# Fitting a nanobody to nuclear transport factor 2

How does a binder grip a surface where greasy side chains lie among polar ones? This site on nuclear transport factor 2 mixes aromatic and aliphatic residues with glutamines, charges and exposed backbone. Burying the nonpolar parts can favor binding, but any polar group covered along the way needs a partner to replace its water.

The target's sequence: MGDKPIWEQIGSSFIQHYYQLFDNDRTQLGAIYIDASCLTWEGQQFQGKAAIVEKLSSLPFQKIQHSITAQDHQPTPDSCIISMVADEDPIMGFHQMFLLKNINDAWVCTNDMFRLALHNFG

The starting nanobody: EVQLQASGGGLVQPGGSLRLSCAASGITLSRASTSWYRQAPGKQREVVATIFSDGTTSYQDSVEGRFTISRDMAKNTVYLQMNSLKPEDTAVYFCNALDQRGGFVTYWGQGTQVTVSS

A model of the two together, with the target as the first chain:
């Protein structure tokens, strides 16, 4: 268990597993999403496991996971977990937010939003 | 304790068939996504087929149409039916399960050798 709150333990486990799959076995991301899931990738929406996995598998990036510089996790009042990831690389940074929900005794991602970060001072 | 026991490997001629089994204890496969991976000598381990907890499946392009992943919930066992085997299918095959109940925890079974040779 450890001394971290349970939502941090679950959220960090998700993030580690998510980017390992993203970088090495993208088709396996089908375990993470359900038919009700929605992904917004740079403003474009994809609905359901099949569409989400197809989009993520088509991305030209080969490796993204080693750029993660920060994570934040919060429990919600309805027992979900918000997990947010930041990569603050000044050239290819990104932010990604996940909503994790326990459905039928399994944690899955129902909402996923990804944005490339553009660093502006001003 | 979660254990995955892979079996069913062997030596087979090109064009032949094998059925691999992955029996699970300590985890209920209806609540897990289960995959077969393979590793040929000198190569990285790669996913071959997956059956997700909702029953949907995914296959590596090179095996689609030849391999079929399935499960028997009563026996808590996942199978890989491998038909039209080719020499390039020679590898150690591993089963893998993802448990999503208390986090995201992956379990691996011991491998079973598949050799396709004339």
């Amino acid at each position: 268990m450890g001394d971290k709150p349970i939502w941090e333990q679950i959220g960090s486990s998700f993030i580690q597993h998510y980017y390992q799959l993203f970088d090495n076995d993208r088709t396996q991301l089908g375990a993470i999403y359900i038919d009700a899931s929605c992904l917004t990738w740079e403003g474009q929406q994809f609905q359901g496991k099949a569409a989400i996995v197809e989009k993520l598998s088509s991305l030209p990036f080969q490796k993204i996971q080693h750029s993660i510089t920060a994570q934040d996790h919060q429990p919600t009042p309805d027992s979900c977990i918000i997990s947010m990831v930041a990569d603050e690389d000044p050239i290819m940074g990104f932010h990604q937010m996940f909503l994790l929900k326990n459905i039928n005794d399994a944690w899955v991602c129902t909402n996923d939003m990804f944005r490339l970060a553009l660093h502006n001072f001003g | 304790e979660v254990q995955l026991q892979a079996s069913g490997g062997g030596l087979v001629q090109p064009g032949g068939s094998l059925r691999l089994s992955c029996a699970a204890s300590g985890i209920t496969l209806s609540r897990a996504s289960t995959s077969w991976y393979r590793q040929a000598p000198g190569k990285q381990r790669e996913v071959v087929a997956t059956i997700f907890s909702d029953g949907t499946t995914s296959y590596q392009d090179s095996v689609e149409g030849r391999f079929t992943i399935s499960r028997d919930m009563a026996k808590n066992t996942v199978y890989l039916q491998m038909n039209s085997l080719k020499p390039e299918d020679t590898a150690v095959y591993f089963c893998n399960a993802l448990d999503q109940r208390g986090g995201f925890v992956t379990y691996w079974g011991q491998g079973t050798q598949v050799t396709v040779s004339s």

Every structure and binding effect here came from computation, and none was measured. Residues are numbered sequentially along each chain, without an antibody numbering scheme. Each variant was made from, and compared with, the best design so far, called the parent.

## 1. F104L

The binder's Phe104, in CDR3, nestled against the target's Ser13, Phe14, His17, Ile32 and Trp107, with a backbone hydrogen bond to Ser13. Swapping it for leucine made predicted affinity fall sharply. The variant had no reliable docked structure. Leucine is hydrophobic too, but this aromatic-lined patch probably needs a broad, flat ring.

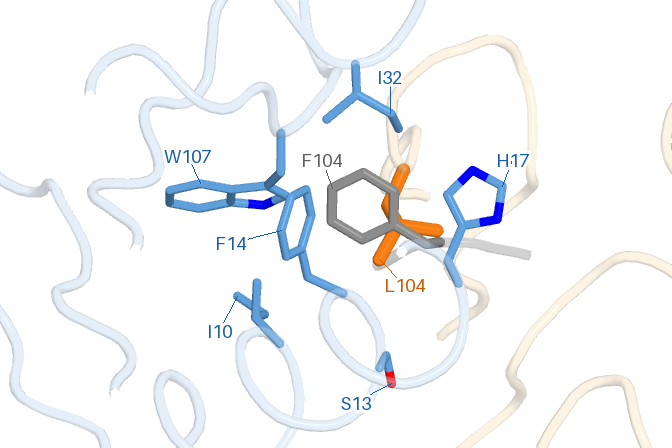
F104L near target Phe14, His17 and Trp107, with the old side chain gray, the new one orange and target residues blue. Only one of the repeated predictions is pictured each time, with dashes for its possible hydrogen bonds; only those that persist from model to model count as bonds in the text.

## 2. F104Y

Tyrosine at the same position added a hydroxyl to the ring that lay against target Phe14, His17 and Trp107. Again predicted affinity fell steeply. No convincing binding mode emerged, leaving no contacts to explain why such a small addition cost so much in this parent.

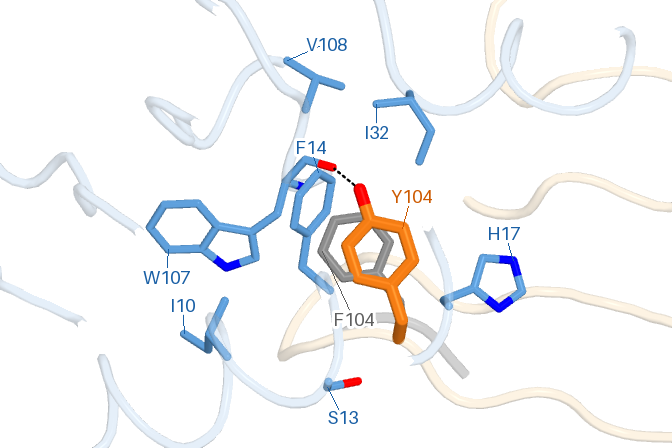
F104Y among target Ser13, Phe14, His17, Ile32 and Trp107.

## 3. T56V

Thr56, in the binder's CDR2, only grazed target Lys49. With valine there, predicted affinity fell. Valine did pack against the lysine, and binder Arg31 added packing with target Asp105, but binder Phe104 lost touch with target Ile32. A hydroxyl may be a better neighbor for a charged amine than a methyl is.

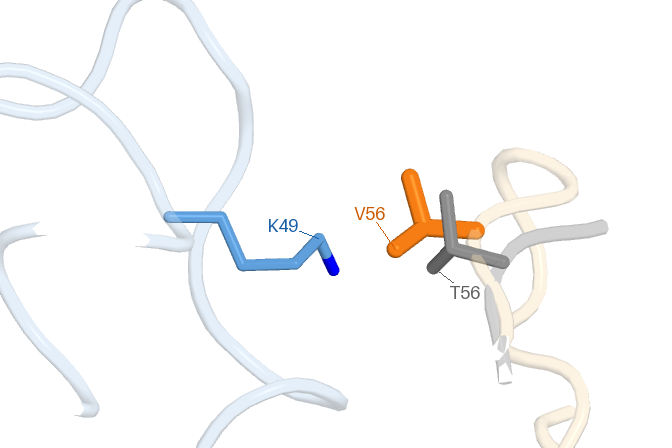
T56V beside target Lys49.

## 4. G103T

This swap put threonine in place of CDR3's Gly103, which brushed target Ser13 and Trp107. Predicted affinity rose, and the variant became the parent. Thr103 packed against target Gln9 and Ser13, although binder Phe104 lost its Ile32 contact. The small branched side chain likely filled unused space along the target helix, and may have stiffened the loop.

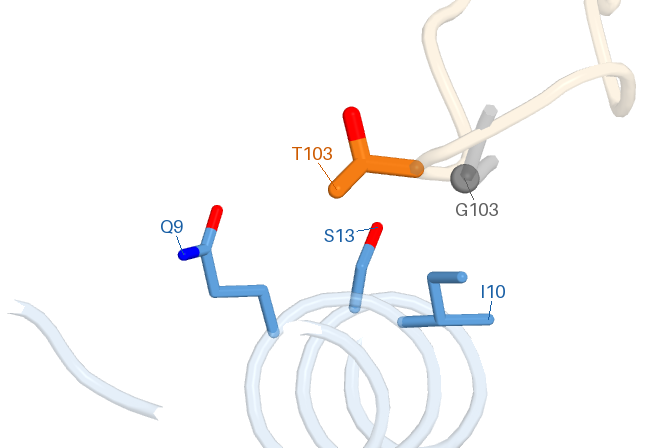
G103T alongside target Gln9, Ile10 and Ser13.

## 5. R31K

In CDR1, Arg31 formed a salt bridge with target Asp105. Lysine kept the positive charge on a smaller head group. The result was a rise in predicted affinity, so Lys31 was carried forward. The contacts do not explain the gain: in this model, the lysine had no salt bridge and only skimmed target Asn104.

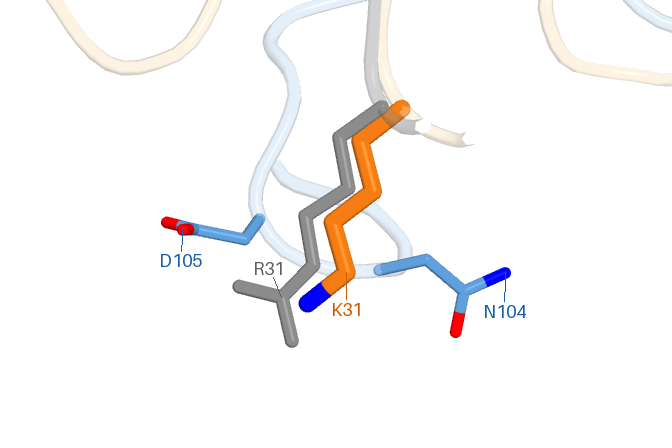
R31K near target Asn104 and Asp105.

## 6. S33H/F52L

Two binder residues changed together: Ser33 in CDR1, at the edge of target Ala31, and Phe52 in CDR2, which covered target Gln28, Gly30 and Ala31. Predicted affinity fell a long way, and the complex could not be modelled with confidence. Histidine may have crowded the interface while leucine left it underfilled, but this pair could not separate those effects.

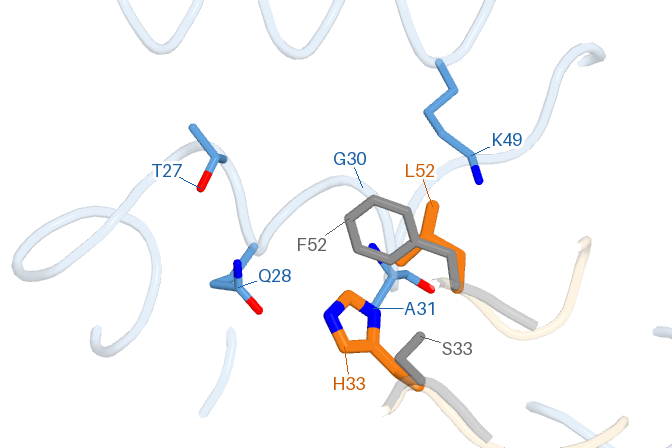
S33H/F52L laid onto the parent's pose, near target Gln28, Gly30 and Ala31.

## 7. S35D

The binder's Ser35 was hydrogen-bonded to target Gln28. Aspartate brought a large fall in predicted affinity, with no dependable pose. A carboxylate can accept hydrogen bonds, but it cannot ordinarily donate one as serine does, and it may have been costly to bury.

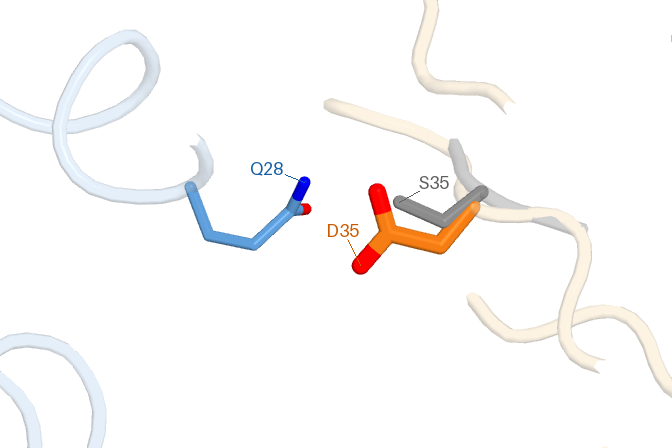
S35D overlaid on the parent's pose, beside target Gln28.

## 8. F104E/T106Q

In this parent, Phe104 packed against target Ser13, Phe14, His17 and Trp107, while its CDR3 neighbor Thr106 just reached His17. Changing them to glutamate and glutamine sent predicted affinity far down.

The nanobody docked differently. Glu104 hydrogen-bonded to target Ser13 and the backbones of Phe14 and Trp107, and Gln106 made a backbone-to-backbone bond with target Asp105. Those bonds probably could not repay trading a ring for a charge, though neither swap was tested alone.

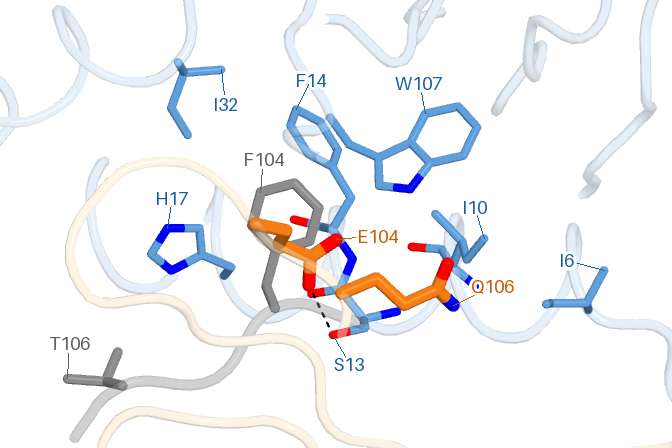
F104E/T106Q with target Ser13, Phe14, His17 and Trp107.

## 9. S33L

Binder Ser33, in faint contact with target Ala31, was swapped for leucine. Predicted affinity fell heavily, and no trustworthy complex formed. Both leucine and histidine are much larger than serine, which suggests there was little room here. A light contact need not mean an empty space.

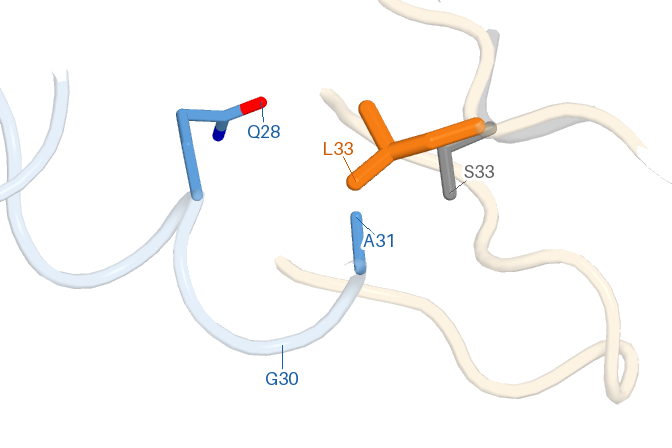
S33L placed on the parent's pose, near target Gln28, Gly30 and Ala31.

## 10. Q100I/G102S

CDR3's Gln100 hydrogen-bonded to the backbones of target Ala31 and Trp107, packed on Ala106, and paired its own backbone with that of Trp107. Binder Gly102 lay lightly against target Ile10 and Trp107. With isoleucine and serine in their places, predicted affinity fell drastically and the docking became uncertain. Isoleucine branches close to the backbone and serine allows fewer conformations than glycine, so either could have distorted the loop.

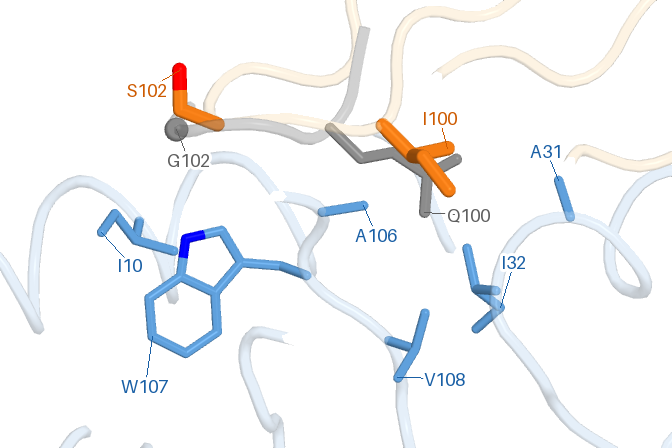
Q100I/G102S near target Ile10, Ala31, Ala106 and Trp107.

## 11. Q100F

Here phenylalanine alone replaced binder Gln100, between target Ala31, Ala106 and Trp107. The fall in predicted affinity was severe, and no credible pose was found. A rigid ring may simply be too wide for a spot where the two backbones come together.

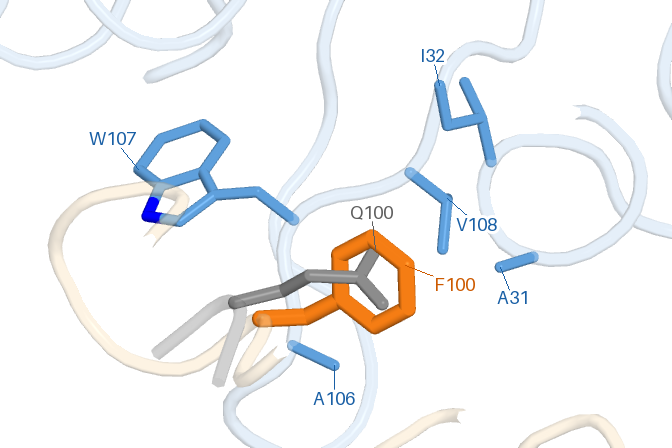
Q100F among target Ala31, Ala106 and Trp107.

## 12. F52L

This variant isolated the leucine swap at binder Phe52, whose ring lay over target Gln28, Gly30 and Ala31. Predicted affinity fell far below the parent's, with no reliable pose, so F52L could by itself account for variant 6. Glycine and alanine leave a shallow surface that a flat ring probably covers better than leucine can.

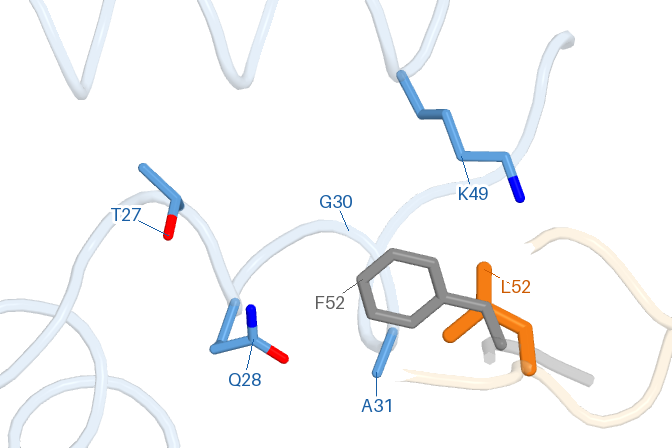
F52L over target Gln28, Gly30 and Ala31.

## 13. D54K/L98E

CDR2's Asp54 made a salt bridge with target Lys49, though it also sat near the like-charged target Asp35. CDR3's Leu98 grazed target His17 and Ala31. Swapping them for lysine and glutamate caused a deep fall in predicted affinity and left the binding mode unresolved. Lys54 would be expected to repel Lys49, and Glu98 would put a charge in a nonpolar residue's place. Either could be responsible.

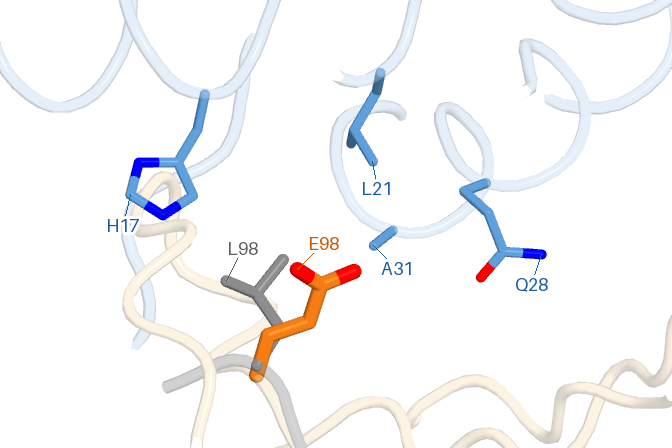
L98E from the double variant, laid onto the parent's pose near target His17, Leu21, Gln28 and Ala31.

## 14. S58Y/F104Y

Tyrosines replaced both CDR2's Ser58, which scarcely reached target Thr27, and CDR3's Phe104, seated against target Ser13, Phe14, His17 and Trp107. Predicted affinity rose, and both swaps passed into the new parent.

Tyr58 packed against Thr27. Tyr104 packed against Phe14, His17 and Ile32, kept the backbone bond to Ser13, and hydrogen-bonded to the Trp107 backbone. Meanwhile, the side chain of binder Gln100 lost its own bond to that backbone.

F104Y had fared badly in variant 2, but it now had Lys31, Tyr58 and Thr103 for company. Its effect seems to depend on context, and neither tyrosine can be given sole credit.

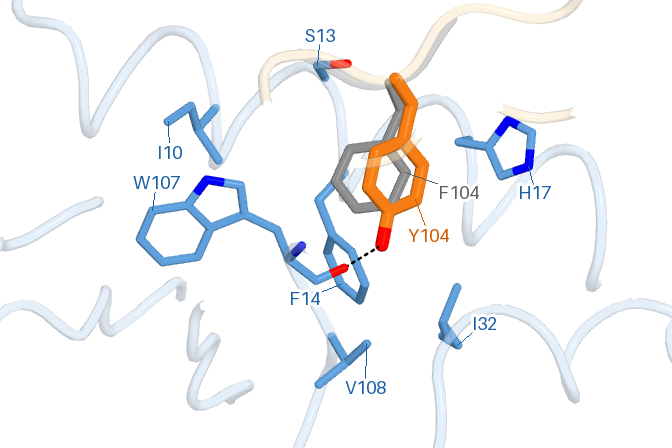
F104Y from the double variant, with target Phe14, His17, Ile32 and Trp107.

## 15. T103N

Binder Thr103, resting on target Gln9 and Ser13, became asparagine. Predicted affinity fell markedly. Asn103 still met Ser13 but no longer packed on Gln9, suggesting that threonine's compact, partly nonpolar branch fits this helix better than an amide.

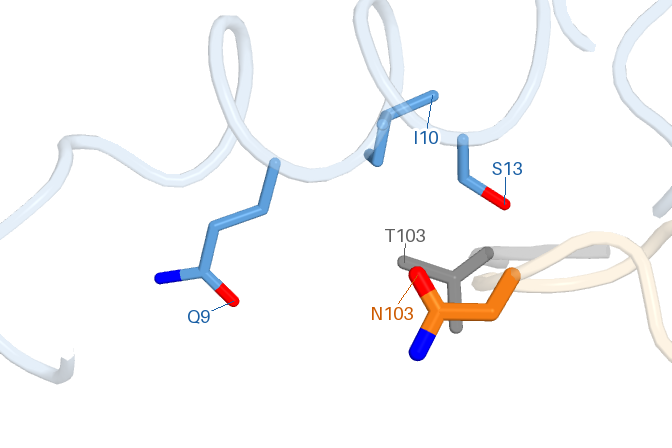
T103N beside target Gln9, Ile10 and Ser13.

## 16. Q100L

Leucine was swapped in for binder Gln100, which still hydrogen-bonded to the target Ala31 backbone, packed on Ala106 and paired backbones with Trp107. Predicted affinity held about level, and the parent was retained.

Leu100 kept the packing and backbone pairing without the Ala31 bond. Elsewhere, binder Ser33 and Tyr104 gained packing, while Phe52 and Thr103 lost some and Arg101 lost a backbone bond to target Trp107. Leucine, like glutamine, is unbranched at its first side-chain carbon and has no ring, so shape may matter more here than the amide, at least in this parent.

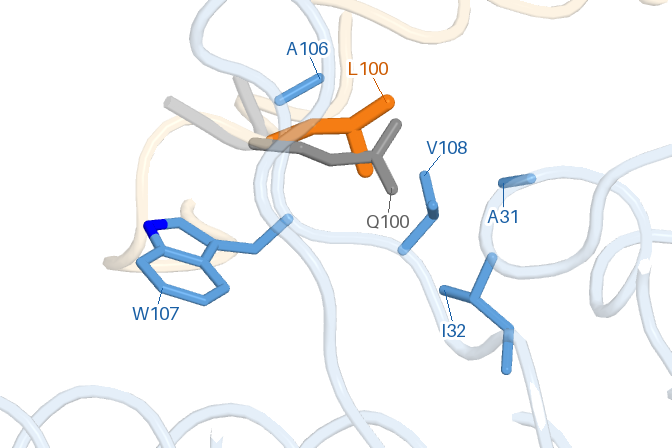
Q100L among target Ala31, Ala106 and Trp107.

## 17. T50Q/G102S

CDR2's Thr50 hydrogen-bonded to target Gln28, and CDR3's Gly102 brushed target Ile10 and Trp107. Glutamine and serine together produced a steep fall in predicted affinity, without a believable complex. Glutamine may be too long for threonine's bond. G102S also appeared in variant 10, making it suspect, but it was never tested alone.

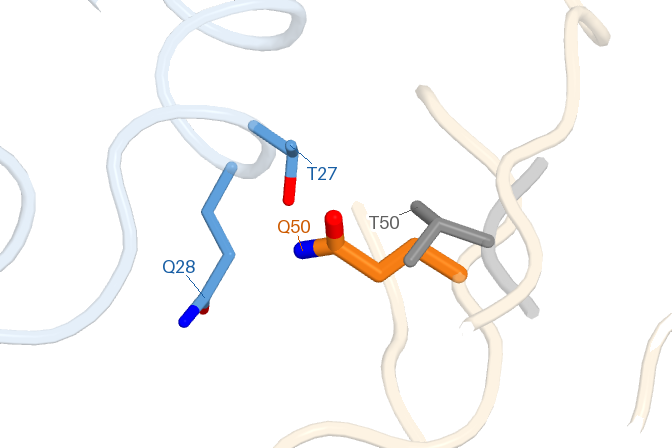
T50Q from the double variant, near target Thr27 and Gln28.

## 18. L98V/T103F

In CDR3, valine replaced Leu98, which packed on target His17, and phenylalanine replaced Thr103, which packed on target Gln9 and Ser13. Predicted affinity fell substantially.

Val98 still met His17, and Phe103 spread across target Ile6, Gln9, Ile10 and Ser13. Binder Lys31 also gained a bond to the target Asn104 backbone. However, binder Ser35 lost its bond to target Gln28, and Tyr104 lost contact with target Ile32. One or both swaps may have shifted the binder, buying local packing at the expense of the wider fit.

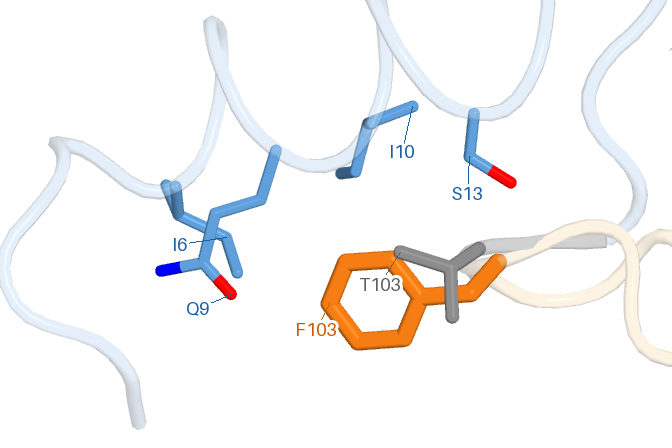
T103F from the double variant, against target Ile6, Gln9, Ile10 and Ser13.

## What this target wants from a binder

The best design was variant 14, carrying R31K/S58Y/G103T/F104Y. Its interface was modelled with confidence, and its predicted affinity was far above that of the starting nanobody.

Its sequence: EVQLQASGGGLVQPGGSLRLSCAASGITLSKASTSWYRQAPGKQREVVATIFSDGTTYYQDSVEGRFTISRDMAKNTVYLQMNSLKPEDTAVYFCNALDQRGTYVTYWGQGTQVTVSS

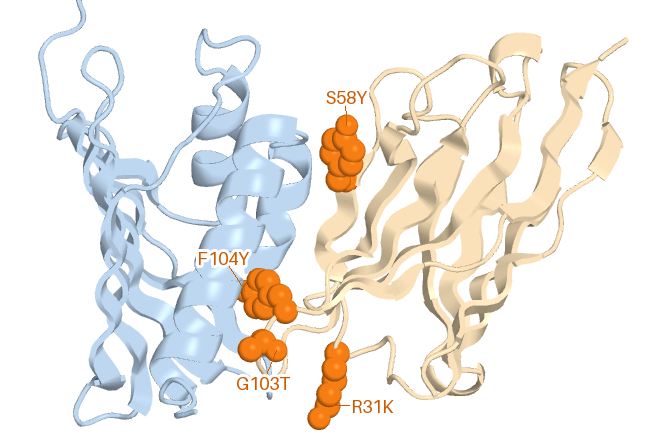
The whole final complex, with the target pale blue, the binder pale orange and side chains that differ from the start as orange spheres.

The predictions favor aromatic rings at two binder positions: 104, against target Phe14, His17 and Ile32, and 52, over target Gln28, Gly30 and Ala31. Tyrosine at 104 was favored only in the design that also had Lys31, Thr103 and Tyr58, the last packing on target Thr27.

In CDR3, they favor a compact threonine at 103, and glutamine or leucine at 100, where the backbone pairs with target Trp107. Leu98 against target His17 and the flexible Gly102 look worth keeping, though both were changed only in pairs.

The polar contacts of the best model call for matched partners. Binder Ser35 and Thr50 hydrogen-bonded to target Gln28, Asp54 and Thr56 engaged target Lys49, and Lys31 formed a salt bridge with target Asp105.

The predictions argue against leucine in place of either ring, bulk at 33, an acid at 35, valine at 56, phenylalanine at 100 and asparagine at 103. They also counsel against judging a swap by its new contacts alone, since extra packing in one place often came with losses in another.